The target is a peptidase S1 domain-containing protein from Nostocales.

Target sequence: MTTLLESSVVRIYSNSGKVVGAGFLVSQQYILTCAHVVADALGIARNTAEMPDAKLRLDFPLLAAKEFFTAQVVFWRPVNPDELAEDIAGLKLESSPPDAAQPAKLVLK

Starting binder sequence: GNSAAEELLAFLQKVAGPEVSFNNFEFEQVGESDDDDYKTKARVRGLPFRDPKSGRHYPMVETVITEYDKKTGETETIRDRFYQRYEPQ

Predicted structure:
């Protein structure tokens, strides 16, 4: 019997096809990850100030491993060595995630 | 301007719902899959983090993915955290 586990987890790939990091869904179309993961995926400096407009490649390893999706950067706080709370990127999927994808629940009651 | 945490909260409230709050930013998802080629385990968890330098509280999210390749016997682990760049303790 397979236990179905809903998952928010994604893997983010470089253009050469190497996994460079992870992220997670926060809603049906939106993903959070580290800005440095995006920078590594795109081959740009980790402290790049301007939000990248290139697309990211990713998959859902628990739901649809090696089935690739693309996303655009929509939130960008690059690495800043003086600020702990930087290094955040938000991504928007260009298509629907797998049906079993379940965003992380960011509110506990 | 606004701090990174304020901008992130505003973004999350826009895309994930207005009730998102860092005071309640606590969650965990754990899962695994097992097909002919790979066995994969993943965990994502969020919990409050207190920066010891500033005393401020931030969400901290850790994602761990472990993939076992059944053909090669090799395991690859990806571990990412954000809002936790240093733990100087």
């Amino acid at each position: 019997m397979t236990t179905l586990l809903e998952s928010s987890v994604v893997r983010i790939y470089s253009n050469s096809g190497k996994v460079v990091g992870a992220g997670f869904l926060v809603s049906q179309q939106y993903i959070l990850t580290c800005a440095h993961v995006v920078a590594d995926a795109l081959g740009i400096a980790r402290n790049t100030a301007e939000m990248p407009d290139a697309k990211l490649r990713l998959d859902f390893p628990l739901l649809a491993a090696k089935e690739f999706f693309t996303a655009q950067v929509v939130f960008w706080r690059p690495v800043n060595p003086d600020e702990l709370a930087e290094d955040i990127a938000g991504l928007k999927l260009e298509s629907s995630p797998p049906d079993a994808a379940q965003p992380a629940k960011l509110v506990l009651k | 301007g606004n701090s990174a945490a304020e901008e992130l909260l505003a973004f999350l409230q826009k895309v994930a719902g207005p009730e998102v709050s860092f005071n309640n930013f606590e969650f965990e998802q754990v899962g695994e899959s097992d097909d002919d080629d790979y066995k994969t385990k993943a965990r994502v968890r969020g919990l409050p983090f207190r920066d010891p330098k500033s005393g401020r509280h931030y969400p901290m999210v850790e994602t761990v993915i472990t993939e076992y390749d059944k053909k090669t016997g090799e395991t690859e682990t990806i571990r990412d955290r954000f809002y936790q760049r240093y733990e100087p303790q």

All structures and binding outcomes here are computational predictions, not laboratory measurements.

The first round makes Phe11Met in helix 1 of the starting binder, our initial template. The Phe11 ring rests against target Val74, Phe75 and Gly90. The modelled interaction gets weaker. Methionine keeps only the contact with target Phe75, and binder Val15 loses its backbone hydrogen bond to target Ser27. A thin, flexible chain probably cannot cover this patch as a broad ring does.

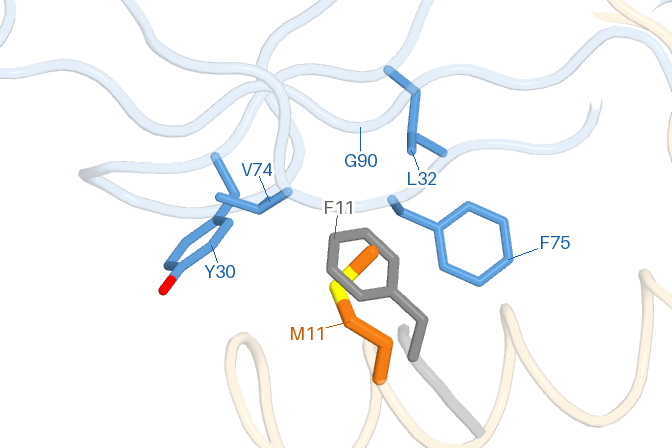
Phe11Met, with the old side chain in gray, the new one in orange, and target residues including Val74, Phe75 and Gly90 in blue. The close-ups each come from a single predicted structure, whose polar contacts are dashed; the description keeps to bonds found in a majority of the models.

Round two combines Leu12Arg, Glu67Lys and Tyr86Ile. In the binder, Leu12 of helix 1 touches target Val26, Leu32 and Leu106, Glu67 of strand 3 forms salt bridges with target Arg11 and Lys66, and loop residue Tyr86 has no stable partner. The combination is strongly disfavored by the calculation, which finds no reliable placement for the binder. Burying a charge among hydrophobic groups and turning attraction into repulsion are both plausible causes, but their effects cannot be separated.

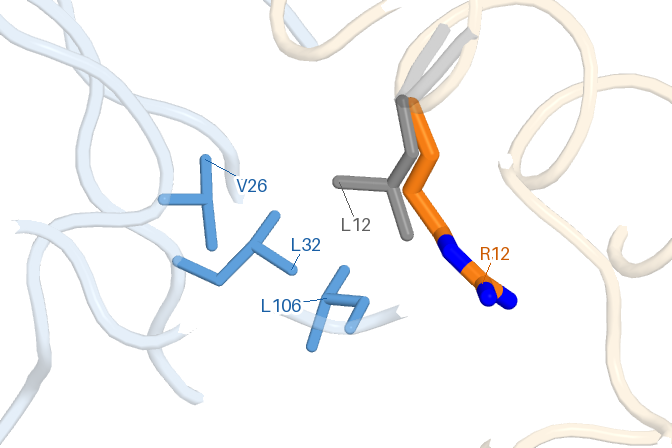
Leu12Arg with target Val26, Leu32 and Leu106.

Next come Ala4Gly in helix 1, Ser33Arg in strand 1 and Glu67Pro in strand 3. The alanine touches target Ala85 and Glu86, the serine meets target Leu62, and the glutamate supplies the salt bridges just described. This design comes out behind in the prediction. Binder Arg33 adds a hydrogen bond to the backbone of target Leu63, but Gly4 only grazes the target and Pro67 gives up the salt bridges. Glycine and proline may also loosen their helix and strand.

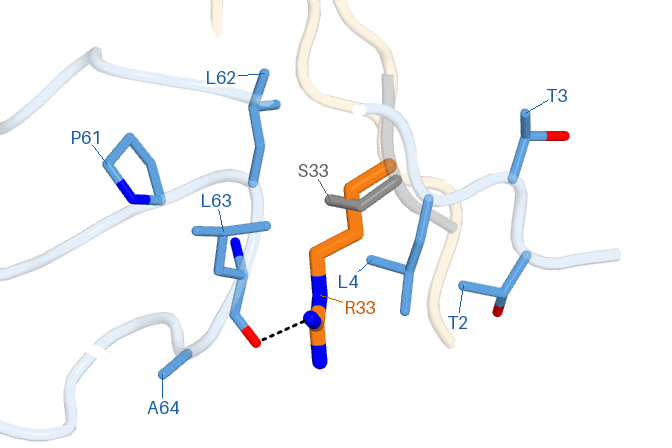
Ser33Arg among target residues including Pro61, Leu62 and Leu63.

Round four makes Ser21Asp in a binder loop, with Pro59Val and Asp69Asn in strand 3. The serine brushes target Leu106, while the others have no lasting contact. The modelled interaction gets stronger, and this design becomes the template. Binder Asp21 forms a backbone-to-backbone hydrogen bond with target Leu106 and lies against target Leu108, while binder Asn2 gains a hydrogen bond to target Glu83. A better-seated loop may explain the gain, although Val59 and Asn69, still off the interface, could help through the binder's fold.

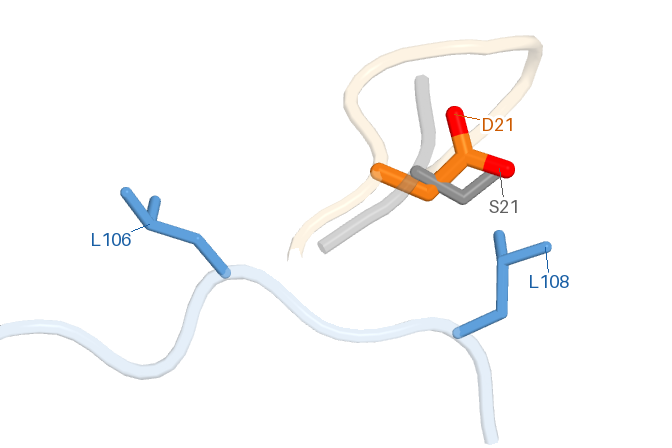
Ser21Asp beside target Leu106 and Leu108.

Round five tries Leu8Met in helix 1, where leucine nestles against target Leu32, Phe75 and Ile88. The prediction is essentially unchanged, so the template stays. Methionine retains target Phe75 and Ile88 but no longer reaches Leu32. A hydrophobic chain of similar size seems to be an adequate stand-in here.

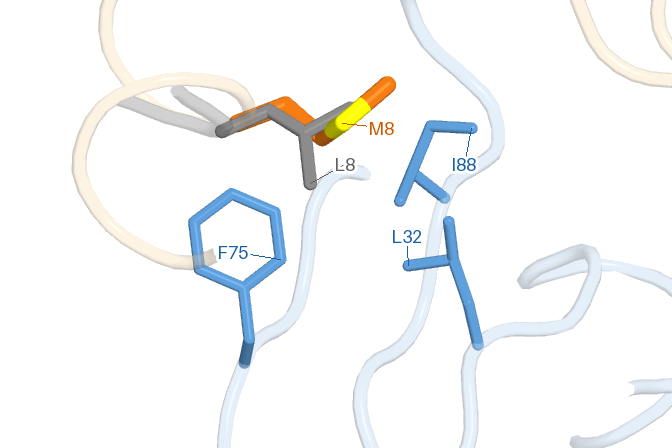
Leu8Met with target Leu32, Phe75 and Ile88.

Round six joins Ala4Ser in helix 1 to Thr40Ile and Val44Pro in strand 2. The alanine now lightly touches target Arg77, Ala85 and Glu86, the threonine contacts target Leu62, and the valine contacts target Phe24. The design comes out far behind in the prediction, with no dependable bound arrangement. Proline is a natural suspect because it lacks the amide hydrogen used in strand pairing, but the other substitutions may contribute.

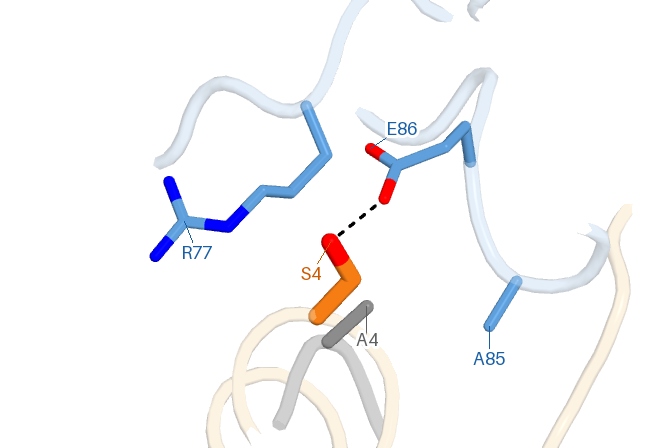
Ala4Ser with target Arg77, Ala85 and Glu86.

In round seven, Leu12Ile moves the branch point of a helix 1 side chain that touches target Val26 and Leu32. The calculation has no real preference, and leucine is kept. Isoleucine reaches the same target residues, suggesting that this site accepts a different shape when size and hydrophobicity are preserved.

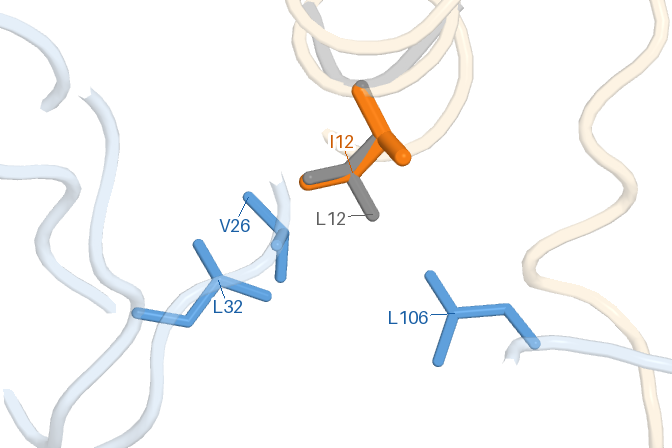
Leu12Ile near target Val26, Leu32 and Leu106.

Round eight makes Ala4Ser, Val15Pro and Asp21Glu. Binder Ala4 skims the target, Val15 in the same helix bonds through its backbone to target Ser27 and touches target Tyr30, and Asp21 holds its loop against target Leu106 and Leu108. The modelled interaction gets much weaker. The binder shifts, none of the new residues keeps a stable contact, and binder Glu7 loses its salt bridge to target Arg77. Proline may distort the helix, though this round does not isolate it.

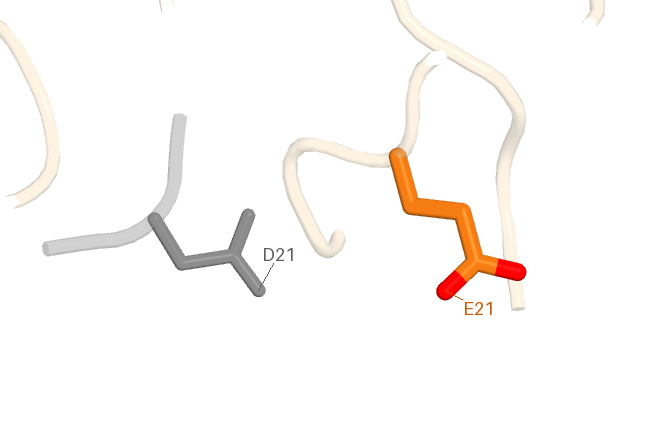
Asp21Glu, with the old binder superimposed on the new pose.

Round nine brings Phe27Leu and Ser33Tyr in strand 1 together with Arg81Lys in strand 4. The phenylalanine grazes target Ala104 and Leu106, the serine touches target Leu62, and the arginine just reaches target Cys34. The set is disfavored by the calculation. The new side chains keep broadly similar partners, but binder Asp21 loses its hold on target Leu106 and Leu108. The local contacts do not explain the result, so the cost may be indirect.

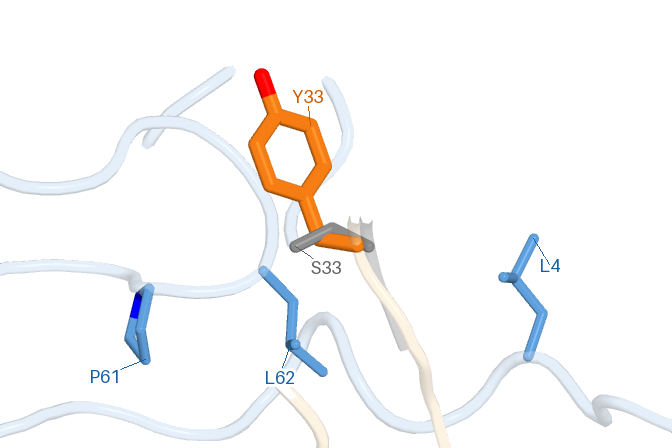
Ser33Tyr near target Leu4, Pro61 and Leu62.

Round ten makes Leu8Phe, at the helix 1 position facing target Leu32, Phe75 and Ile88. It comes out ahead in the prediction and is carried into the template. The ring keeps all those partners, while binder Ala16 gains contact with target Val26, and binder Phe27 with target Phe24 and Lys105. Some contacts lapse, including that of binder Leu12 with target Val26. Since methionine made no difference here, the benefit probably comes from a larger, flatter group filling the hydrophobic site more fully.

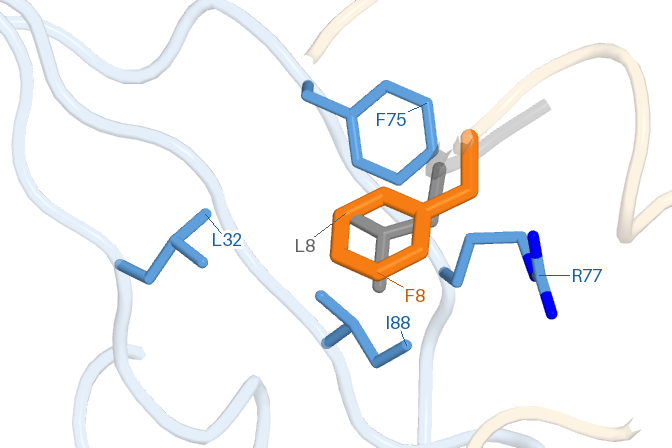
Leu8Phe with target Leu32, Phe75, Arg77 and Ile88.

One helical turn along, round eleven tries Phe11Leu, replacing the ring that covers target Val74, Phe75 and Gly90. The calculation strongly disfavors it. Leucine finds no steady partner, and binder Leu12, Val15 and Ala16 also lose interactions. Taken with the methionine result, this suggests that the ring seats the whole helix and that hydrophobicity alone is not enough.

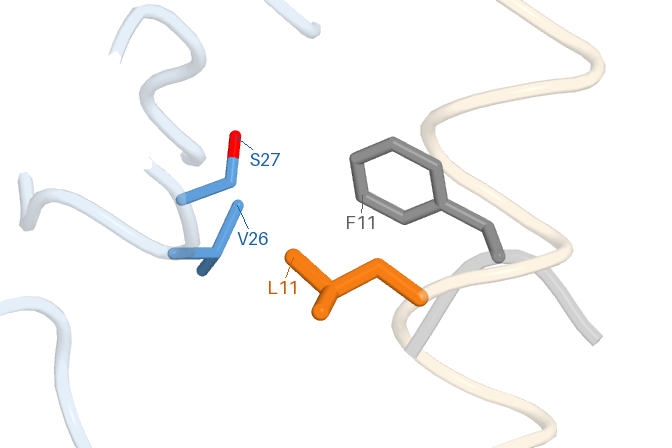
Phe11Leu with target Val26 and Ser27, the old binder overlaid on the new pose.

Round twelve makes Val20Ala, shortening a binder loop residue that leans on target Leu106. The predicted interaction holds about level, and the template keeps valine. Alanine still reaches that leucine, while contacts elsewhere are both gained and lost. The extra methyl groups of valine appear to add little.

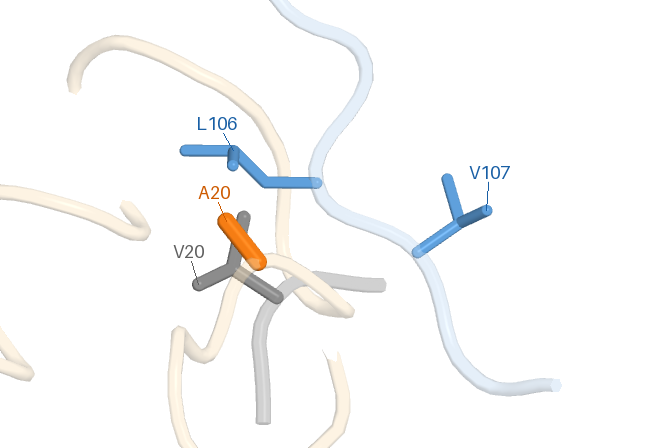
Val20Ala beside target Leu106 and Val107.

Round thirteen combines Val15Met, Val20Phe and Ile78Leu. Binder Val15 engages target Ser27 and Tyr30, binder Val20 meets target Leu106, and binder Ile78 in strand 4 lies across target Arg11, Val19, Gly21 and Ala22. The modelled interaction becomes far weaker. Each new side chain keeps its predecessor's packing partners, but the hydrogen bond to target Ser27 disappears, and binder Leu12 and Phe27 lose contacts. Added bulk at binder positions 15 and 20 may displace neighboring parts of the interface, although no single substitution can be blamed.

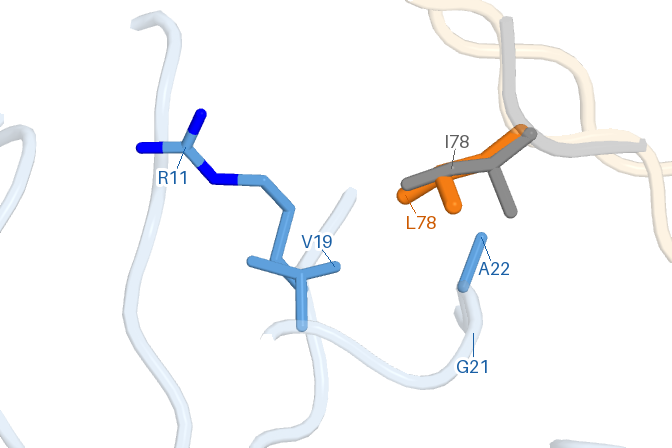
Ile78Leu with target Arg11, Val19, Gly21 and Ala22.

In round fourteen, Ala4Gln lengthens a helix 1 residue whose backbone now hydrogen-bonds to target Arg77. The prediction hardly moves, and the substitution is not adopted. Glutamine lies along target Arg77 and bonds to target Glu86 instead. This looks like an even trade, perhaps because polar contacts at the rim of an interface compete with water.

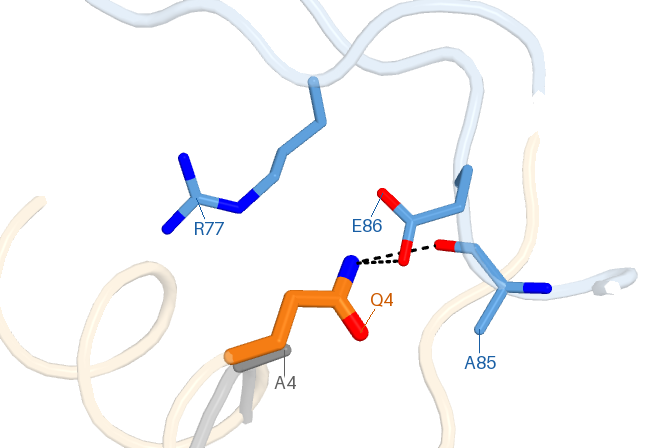
Ala4Gln near target Arg77, Ala85 and Glu86.

Round fifteen makes Tyr58Trp in strand 3, where tyrosine rests on target Leu84 and Ala85. The design roughly ties with the template in the calculation, so tyrosine stays. Tryptophan keeps only target Ala85, and its larger ring apparently finds no additional surface to cover.

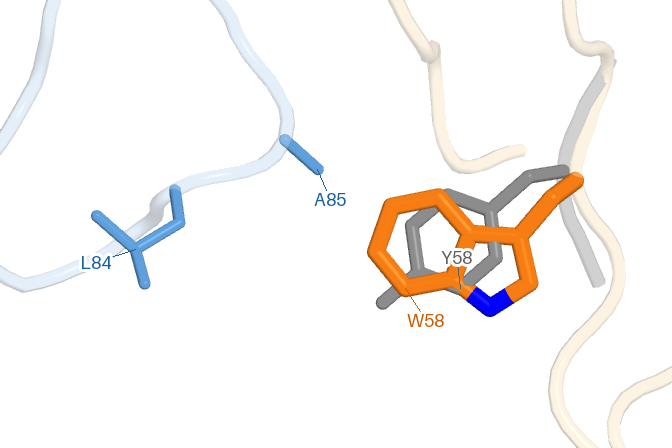
Tyr58Trp beside target Leu84 and Ala85.

Round sixteen introduces Glu7Pro and Ala16Gly in helix 1, plus Arg81Lys in strand 4. The glutamate brushes target Phe75, the alanine sits against target Val26, and the arginine skims target Cys34 and Asp87. The result falls far behind in the prediction. Binder Gly16 makes only glancing contact, and binder Leu12 and Val20 both let go of target Leu106. Proline and glycine each tend to destabilize helices, so a poorly seated helix is a reasonable explanation, though an unproven one.

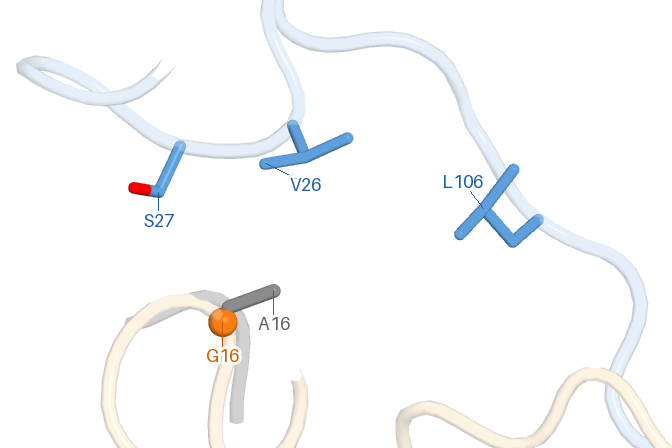
Ala16Gly with target Val26, Ser27 and Leu106.

Round seventeen makes Ala4Phe and Glu7Arg in helix 1 and Asp35Glu in a loop. The alanine's backbone bonds to target Arg77, while the glutamate and aspartate lightly touch target Phe75 and Met1, respectively. The modelled interaction is about as strong as before, and the template is retained. Binder Phe4 lies against target Arg77, binder Arg7 brings a like charge close to that same residue, and binder Glu35 remains marginal. Either these positions matter little or their effects cancel.

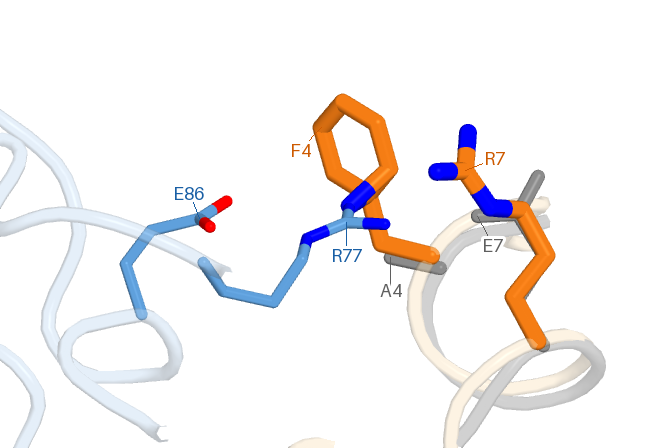
Ala4Phe and Glu7Arg near target Arg77 and Glu86.

Round eighteen tries Phe25Tyr, adding a hydroxyl to a binder loop residue that contacts target Leu106. It is disfavored by the calculation. Tyrosine moves onto target Val107 and Leu108 and hydrogen-bonds to the Val107 backbone, and binder Asp21 regains its bond to target Leu106. However, binder Phe27 loses target Phe24, Ala104 and Lys105. The new hydrogen bonds seem not to repay the lost packing.

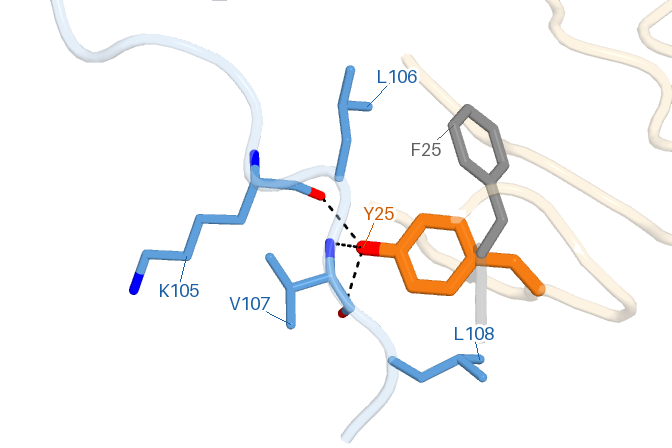
Phe25Tyr with target Lys105, Leu106, Val107 and Leu108.

The best design overall is the template from round ten, carrying Leu8Phe, Ser21Asp, Pro59Val and Asp69Asn. It comes out far ahead of the starting binder in the prediction, and its interface is modelled with confidence.

Final binder sequence: GNSAAEEFLAFLQKVAGPEVDFNNFEFEQVGESDDDDYKTKARVRGLPFRDPKSGRHYVMVETVITEYNKKTGETETIRDRFYQRYEPQ

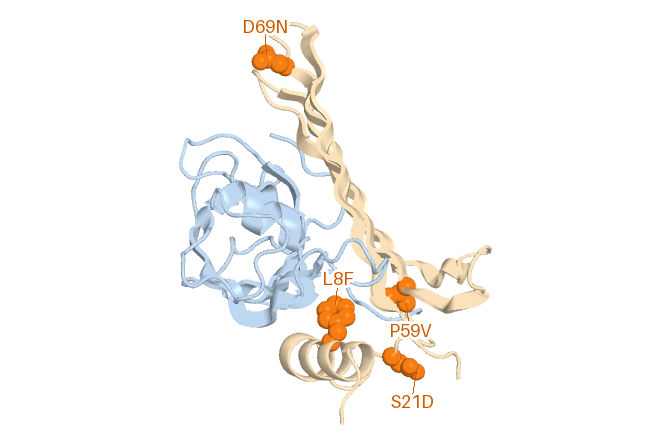
The whole final complex, with the target in pale blue, the binder in pale orange, and side chains that differ from the start as orange spheres.

Against this target, the predictions favor a binder helix with a well-fitted hydrophobic face. Phenylalanine is the best residue tried at binder position 8, against target Leu32, Phe75 and Ile88, and at position 11, against target Val74, Phe75 and Gly90. Binder position 12 suits leucine or isoleucine, with compact Val15 and Ala16 completing the face. Around target Leu106, the favored binder keeps Phe25 and Phe27 and accepts valine or alanine at position 20. Binder Asp21 belongs to a favored set of substitutions, although its backbone bond does not persist in the final model.

The binder's strands extend the interface, with Val44 and Val61 on target Phe24, Ile65 and Ile78 around target Ala22, Phe82 on target Leu32 and Ile88, and acidic Glu67 paired with target Arg11. None of these was changed alone, so their roles are inferred mainly from the modelled structure. Binder positions 4 and 58 allow some larger side chains without predicted gain. The calculations argue against removing the ring at binder position 11 or adding a hydroxyl at 25. Less directly, because these came in combinations, they discourage proline or glycine in the helix, proline in the strands, positive charge at 12 and 67, and extra bulk at 15 and 20 together.